The starting design is a nanobody (VHH) that sets all three CDR loops against a mostly helical patch of an SCP domain-containing protein from Plakobranchidae. Every structure and outcome described here is predicted by computation, and none has been measured.

Target sequence: MNVFAETSLTLLATLTPVTRAAITALTESDRQFLLQKHNTYRANENAVTMPDLTWSASLASEAQAWADNCNFAHQTGQSWGENIAARTSGLSTNQNAMSLMVDQWTSESQYNTDGSFSCCSSSDYSCCHLTQVVWAATTEVGCGLAMCSTLTTSSGSMSDAAYLVCYYNPRGNSPTPTCTWDWSPYQVASK

Starting nanobody: EVQLVESGGGLVQPGGSLRLSCAASGFAFRRFHMSWVRQAPGKGLEWVSYISIIGDTTNYADSVKGRFTISRDNSKNTLYLQMNSLRAEDTASYYCARVDFFTGLPDVWGQGTLVTVSS

A model of the two together, with the target as the first chain:
């Protein structure tokens, strides 16, 4: 169940003011924003090697098609990595919404307290969105954004939700050939 | 042990400036959203400002917007609050807080540093 969709950033009594949703088709500025936001988080990692991602128009086209279905679920049968997020608040602009949704993924860093990334493993999925964002071997990202009057979820639905889908190639969150369950996103020497 | 230690408070005249610092230790500072919260004498807690893990998103209470600037240096495990154009109503104890992003609530607090704005 992926219910990170409603996260309040407000502490102690303040909330981001509720504004009318203004989610539209992604512009080139929006694509660059998503790319740079990924790459800034990747640069924040304590890894010896963490290359910048490049944008993939083909992954973005696939991600947009999935987002447009307004089904909050992982797509099955594809070979690329996938992060999804949804929100009903903070939708004043594409970039505000996308910033908050990427932050939903990367805020999982609070669960990676010892730096081992054991919070993403075969038995713990608490930080698997984060590990895909910072997966060193991943080279490309492409995203789609939809405004869903009804977003179907496993537990029901969300009304008037923005839905962000990002695809990654090569996919992350898979064991290395030489480490049976070490899901570390940092490249581990294997030969 | 997890600690947040604020410094830089003091007495300042209206219209003046101060820069608060918060030194973090005992946890991976670069992995947490951070916030400043203040408490005026005899009053409740008031949220002041918020900064994301990488510093690219900041938010401010309307009462301080345009006068205060939050920043962080992840290489030094330090959070900052630059306070300009100070007013008497800014007099408070200022607390550095680590934010649990998913609850939206502070889970670690500092001891506070007192700022007094008085002529």
């Amino acid at each position: 169940m992926n219910v990170f969709a409603e996260t309040s950033l407000t502490l102690l009594a303040t909330l981001t003011p509720v504004t009318r949703a203004a989610i539209t088709a992604l512009t080139e500025s929006d694509r660059q924003f998503l790319l740079q936001k990924h790459n800034t988080y990747r640069a924040n990692e304590n890894a010896v090697t963490m290359p910048d991602l490049t944008w993939s128009a083909s992954l973005a086209s696939e991600a947009q098609a999935w987002a447009d279905n307004c089904n909050f679920a992982h797509q099955t049968g594809q070979s690329w990595g996938e992060n999804i997020a949804a929100r009903t608040s903070g939708l004043s602009t594409n970039q505000n919404a996308m910033s908050l949704m990427v932050d939903q993924w990367t805020s999982e860093s609070q669960y990676n307290t010892d730096g081992s990334f054991s919070c993403c493993s075969s038995s713990d999925y608490s930080c698997c969105h984060l590990t895909q964002v910072v997966w060193a071997a991943t080279t490309e990202v492409g995203c789609g954004l939809a405004m869903c009057s009804t977003l179907t979820t496993s537990s029901g639905s969300m009304s008037d939700a923005a839905y962000l889908v990002c695809y990654y190639n090569p996919r992350g969150n898979s064991p290395t050939p030489t480490c049976t369950w070490d899901w570390s996103p940092y490249q581990v020497a294997s030969k | 042990e997890v600690q947040l230690v604020e410094s830089g408070g003091g007495l300042v005249q209206p219209g003046g400036s101060l820069r608060l610092s918060c030194a973090a230790s005992g946890f991976a500072f670069r992995r947490f959203h951070m916030s400043w919260v203040r408490q005026a004498p005899g009053k409740g807690l008031e949220w002041v400002s918020y900064i994301s893990i990488i510093g690219d998103t900041t938010n401010y209470a309307d009462s301080v917007k345009g006068r205060f600037t939050i920043s962080r240096d992840n290489s030094k495990n330090t959070l900052y609050l630059q306070m300009n154009s100070l007013r008497a109503e800014d007099t408070a104890s200022y607390y550095c807080a680590r934010v649990d992003f998913f609850t939206g609530l502070p889970d670690v607090w500092g001891q506070g540093t007192l700022v007094t704005v008085s002529s």

Residues are numbered sequentially along each chain, not by an antibody scheme. In CDR1, Arg30, Arg31 and His33 hydrogen bond to target Asn44, Ser109 and Ser107 respectively, while Phe32 rests on target Gln110. In CDR2, Ile53 and Ile54 cover target Tyr41, and Asp56 pairs with target Lys37. In CDR3, Asp100 hydrogen bonds to target Gln110, and Phe101 and Phe102 lie along the target helix from Asp103 to Tyr111.

## Positions 31 and 105

Replacing arginine 31 with tyrosine and leucine 105 with glutamate improves the modelled interface, and this variant becomes the working design. Tyr31 gives up arginine's hydrogen bond to the target Asn112 backbone, but bonds to target Glu45 and lies against Glu45, Ser109 and Asn112. The pose shifts, and binder Phe32 reaches target Thr113. Glu105, like the leucine, makes no lasting contact, so position 31 is the likelier cause, though neither replacement is tested alone.

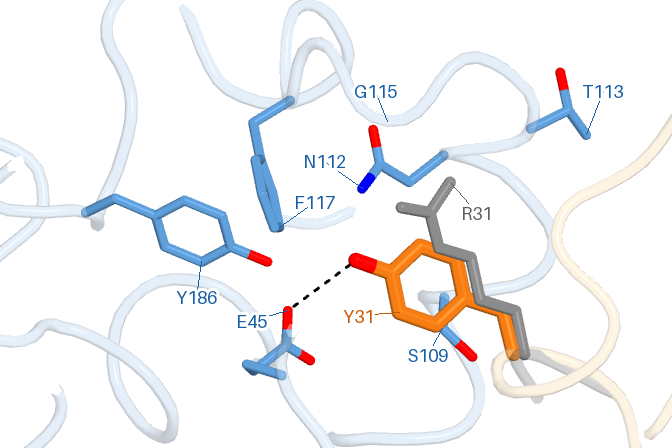
Arginine 31 (gray) to tyrosine (orange), with target residues including Glu45, Ser109 and Asn112 in blue. The close-ups each come from a single predicted structure, whose polar contacts are dashed; the text counts only contacts that most of the models share.

## Positions 33 and 57

With histidine 33 to phenylalanine and threonine 57 to serine, the modelled interface deteriorates, and the working design stays as it is. Phe33 cannot make histidine's hydrogen bond to target Ser107 and leans on target Phe4 and Asp103 instead. Either side chain at binder position 57 only grazes target Ser99. New contacts with the target's N-terminus appear, but seemingly fail to offset the lost bond and binder Phe32's departure from target Thr113.

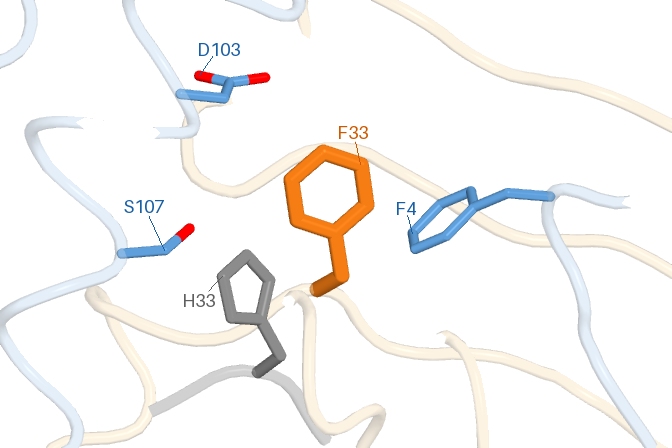
Histidine 33 to phenylalanine, beside target Phe4, Asp103 and Ser107.

## Positions 53 and 100

This variant changes isoleucine 53 to methionine and aspartate 100 to glycine. The modelled interface deteriorates sharply, and both are dropped. No reliable pose emerges, leaving only the old contacts as clues: Ile53 sits against target Tyr41, and Asp100 bonds to target Gln110. Glycine has no side chain for that bond and may also loosen CDR3.

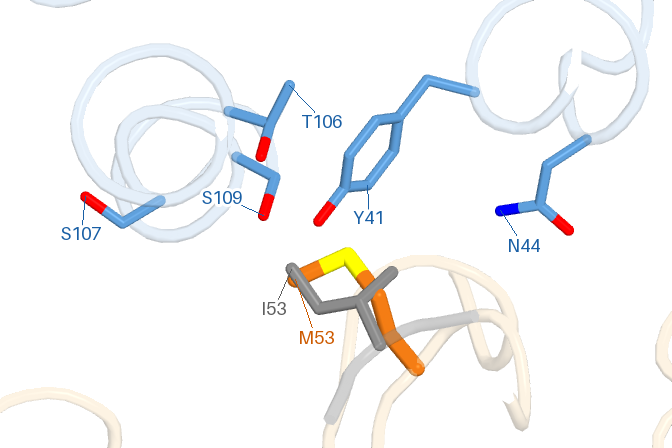
Isoleucine 53 to methionine, near target Tyr41, Asn44 and Ser107.

## Positions 54 and 101

Isoleucine 54 to histidine, paired with phenylalanine 101 to asparagine, brings a large deterioration in the modelled interface, and neither is kept. The nanobody can no longer be placed with confidence. In the working design, Ile54 covers target Thr40, Tyr41 and Asn44, and Phe101 covers target Asp103, Gln104 and Ser107. More polar side chains probably weaken packing at one or both patches.

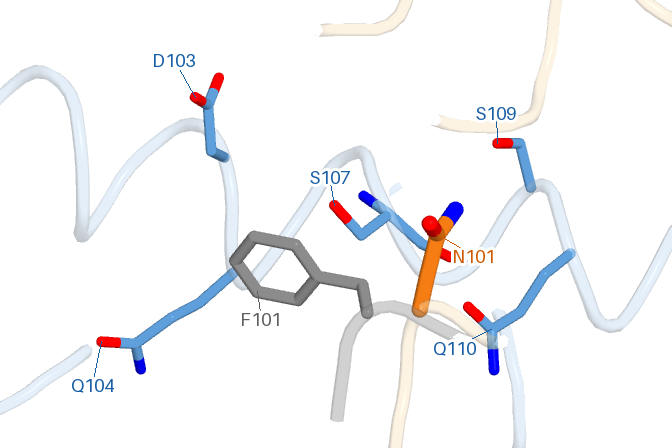
Phenylalanine 101 to asparagine, overlaid on the earlier design's pose, with target Asp103, Gln104 and Ser107.

## Positions 29 and 31

Changing phenylalanine 29 to leucine and tyrosine 31 back to arginine improves the modelled interface, giving a new working design. Arg31 leaves target Glu45 but hydrogen bonds to the backbones of target Asn112 and Thr113. Binder Arg30 loses some contact with target Asn44, and binder Phe32 leaves target Thr113. Position 29 has no consistent target contact before or after, so any effect there is presumably indirect, perhaps through the shape of CDR1.

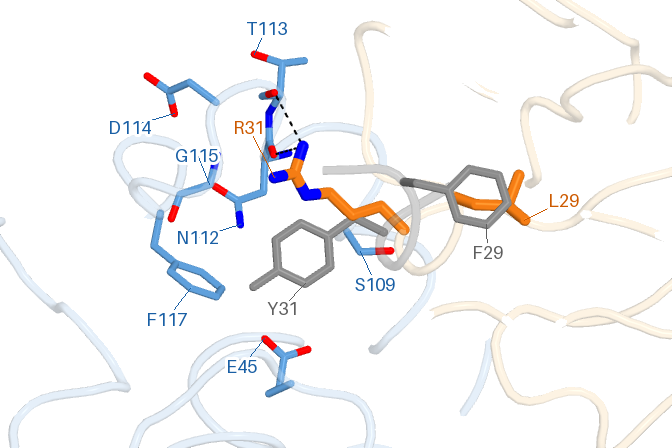
Tyrosine 31 to arginine and phenylalanine 29 to leucine, with target Glu45, Ser109, Asn112 and Thr113.

## Positions 31 and 101

After arginine 31 to leucine and phenylalanine 101 to glutamate, the modelled interface deteriorates severely, and the variant is set aside. Its pose is too uncertain to read. Leucine cannot supply arginine's side-chain bonds to target Asn112 and Thr113, while glutamate would put a negative charge in place of a ring beside target Asp103, where repulsion is plausible.

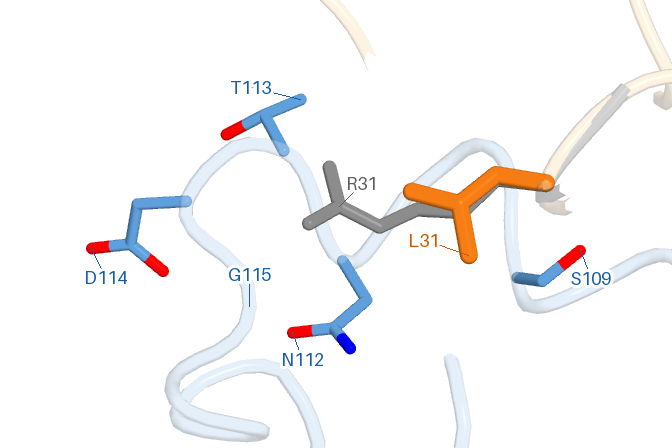
Arginine 31 to leucine, overlaid on the earlier design's pose, near target Ser109, Asn112 and Thr113.

## Positions 31 and 33

Here arginine 31 to leucine accompanies histidine 33 to phenylalanine. The modelled interface improves, and both enter the working design. Leu31 loses arginine's bonds to the target loop, but keeps its backbone bond to target Ser109 and nestles against Ser109 and Thr113. Phe33 trades the bond to target Ser107 for packing against Asp103. Binder Phe32 regains target Thr113, and binder Ile53 reaches target Ser107, so added packing may outweigh the lost bonds. Both replacements appeared in discarded variants, which suggests that their partners or the surrounding sequence mattered there.

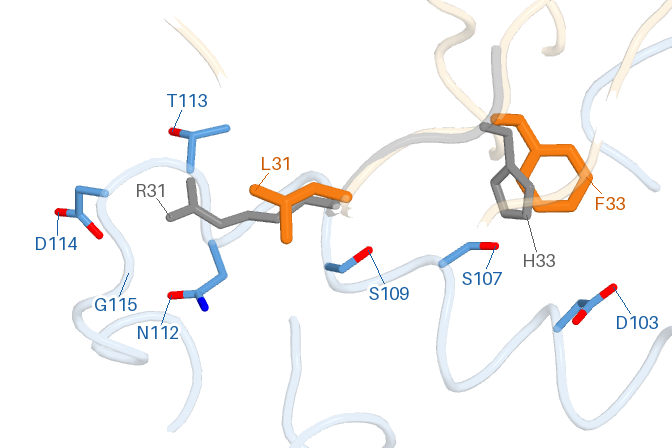
Arginine 31 to leucine and histidine 33 to phenylalanine, with target Asp103, Ser107, Ser109 and Thr113.

## Positions 31 and 100

Leucine 31 to tyrosine with aspartate 100 to asparagine makes the modelled interface deteriorate greatly, so neither carries forward. Tyr31 adds contact with target Asn112 and a backbone bond to target Gln110, and Asn100 retains aspartate's bond to that glutamine. The visible losses lie elsewhere: binder Arg30 releases target Asn44 and a salt bridge with Glu45, and framework Asn74 loses its bond to target Asn44. Loosening that edge may explain the result.

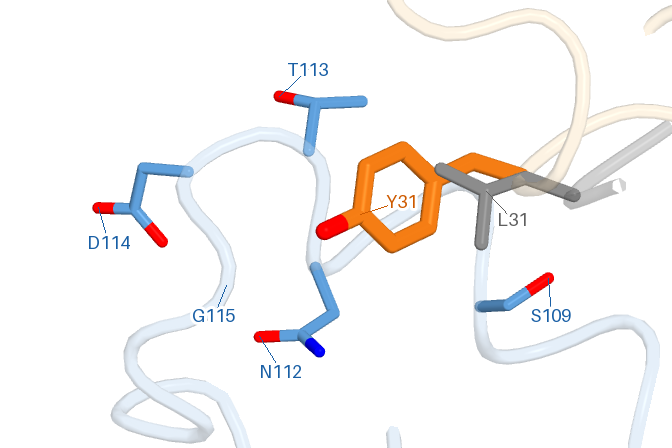
Leucine 31 to tyrosine, beside target Ser109, Asn112, Thr113 and Asp114.

## Positions 31 and 57

When leucine 31 to tyrosine comes with threonine 57 to serine, the modelled interface deteriorates, and the working design stands. Tyr31 again adds contacts with target Asn112 and Gln110, and Ser57 bonds to target Ser99, which threonine only brushes. Binder Arg30 exchanges one hydrogen bond to target Asn44 for another. These contacts do not explain the decline.

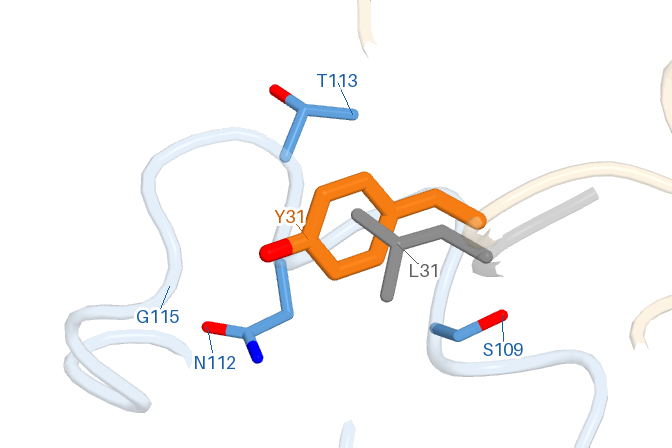
Leucine 31 to tyrosine, with target Ser109, Asn112, Thr113 and Gly115.

## Positions 101 and 104

The replacements are phenylalanine 101 to methionine and glycine 104 to serine. The modelled interface deteriorates steeply, and both are discarded. The prediction settles on no dependable pose. Flexible methionine may not reproduce the flat ring's fit on the target helix, and although binder Gly104 has no stable target contact, replacing it could reshape CDR3.

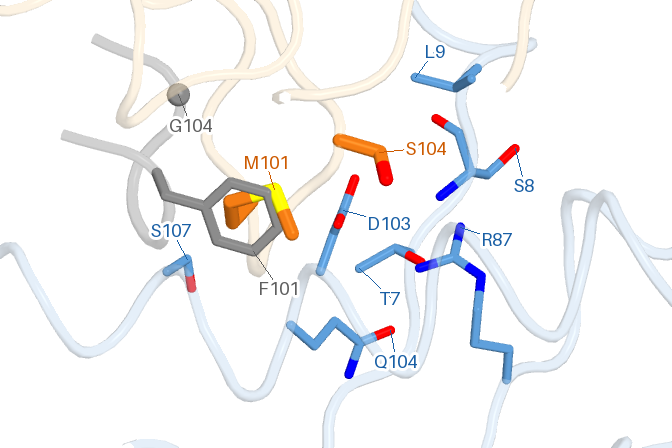
Phenylalanine 101 to methionine and glycine 104 to serine, near target Asp103, Gln104 and Ser107.

## Positions 101 and 103

Taking phenylalanine 101 to histidine and threonine 103 to histidine causes a major deterioration of the modelled interface, leaving the working design unchanged. His101 keeps target Ser107 and the backbone bond to Gln110 but loses Asp103 and Gln104, suggesting that a smaller, polar ring covers too little. Binder position 103 still makes no regular contact. The pose shifts, and despite new CDR2 contacts, binder Arg30 loses target Glu45 while binder Ile53 and Phe102 leave target Ser107.

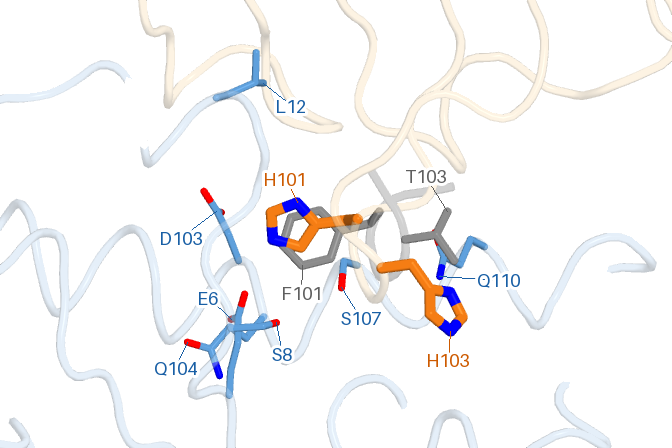
Phenylalanine 101 and threonine 103 each to histidine, with target Asp103, Gln104, Ser107 and Gln110.

## Positions 31 and 102

With leucine 31 to tyrosine and phenylalanine 102 to leucine, the modelled interface deteriorates heavily, and the variant is dropped. Phe102 spans target Ser107, Glu108, Gln110 and Tyr111, whereas Leu102 reaches only Tyr111. Tyr31 adds target Asn112, but binder Arg30 loses its bonds to target Asn44 and Glu45. The reduced coverage at position 102 probably contributes.

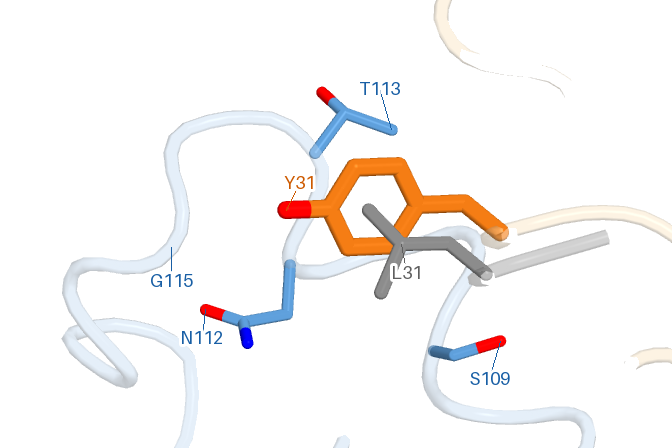
Leucine 31 to tyrosine, next to target Ser109, Asn112 and Thr113.

## Positions 100 and 101

This variant takes aspartate 100 to phenylalanine and phenylalanine 101 to leucine, and the modelled interface deteriorates drastically. Neither replacement is retained, and no trustworthy pose is found. Phe100 cannot make aspartate's bond to target Gln110, and Leu101 offers the target helix less surface. Either loss could be responsible.

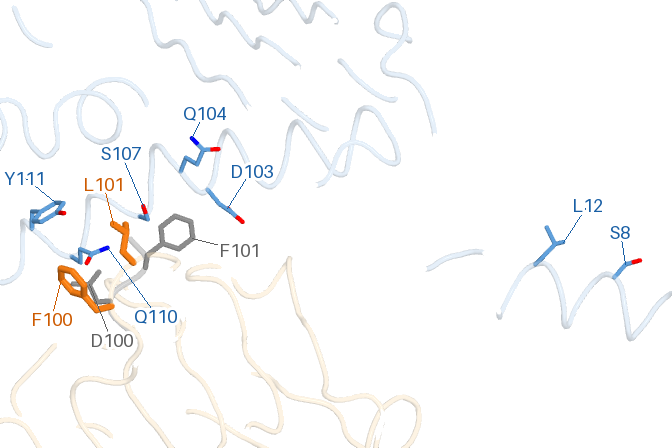
Aspartate 100 to phenylalanine and phenylalanine 101 to leucine, near target Asp103, Gln104, Ser107 and Gln110.

## Positions 30 and 102

Arginine 30 to histidine and phenylalanine 102 to isoleucine together produce a sharp deterioration in the modelled interface and are not adopted. His30 loses arginine's hold on target Asn44 and Glu45, and Ile102 merely skims the helix that phenylalanine covers. The nanobody shifts, separating Ile53 from target Tyr41 and Asn74 from target Asn44. Both sides of the site appear weakened.

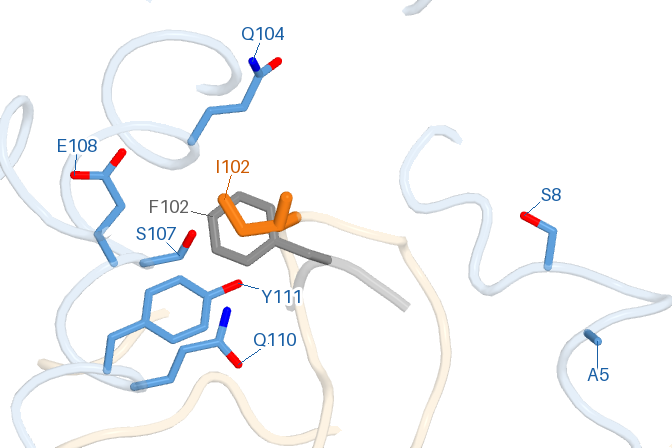
Phenylalanine 102 to isoleucine, beside target Ser107, Glu108, Gln110 and Tyr111.

## Positions 32 and 100

Following phenylalanine 32 to tyrosine and aspartate 100 to glycine, the modelled interface deteriorates greatly, and the working design is retained. The variant has no well-defined pose. The added hydroxyl may fit poorly where Phe32 meets target Gln110 and Thr113, and glycine again removes the side chain that bonds to target Gln110.

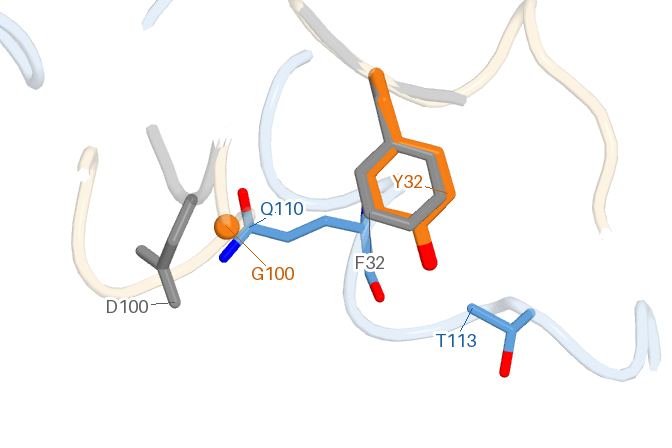
Phenylalanine 32 to tyrosine and aspartate 100 to glycine, overlaid on the earlier design's pose, with target Gln110 and Thr113.

## The resulting design

The best design overall carries phenylalanine 29 to leucine, arginine 31 to leucine, histidine 33 to phenylalanine and leucine 105 to glutamate. Its modelled interface is greatly improved over the start and is predicted with confidence.

Final nanobody: EVQLVESGGGLVQPGGSLRLSCAASGFALRLFFMSWVRQAPGKGLEWVSYISIIGDTTNYADSVKGRFTISRDNSKNTLYLQMNSLRAEDTASYYCARVDFFTGEPDVWGQGTLVTVSS

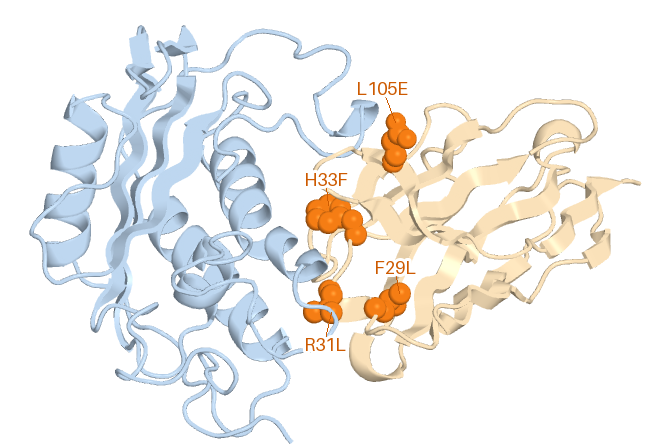
The whole final complex, with the target pale blue, the binder pale orange and the side chains that differ from the start as orange spheres.

The predictions favor a binder that lays two large hydrophobic rings, Phe101 and Phe102, along the target helix from Asp103 to Tyr111, with binder Asp100 and Phe32 engaging target Gln110. On the other side of the site, they favor branched hydrophobic Ile53 and Ile54 over target Tyr41, acidic Asp56 beside target Lys37, positively charged Arg30 at target Glu45, and Asn74 bonding to target Asn44. Binder positions 31 and 33 are more adaptable, with leucine and phenylalanine the best combination tried.

The predictions argue against smaller or more polar side chains at binder positions 101 and 102, against replacing Asp100, and against changes that pull Arg30 off target Asn44 and Glu45. Because the replacements all come in pairs, these preferences are inferred from recurring patterns. Extra hydrogen bonds, such as those from binder position 57, do not by themselves signal a better modelled interface.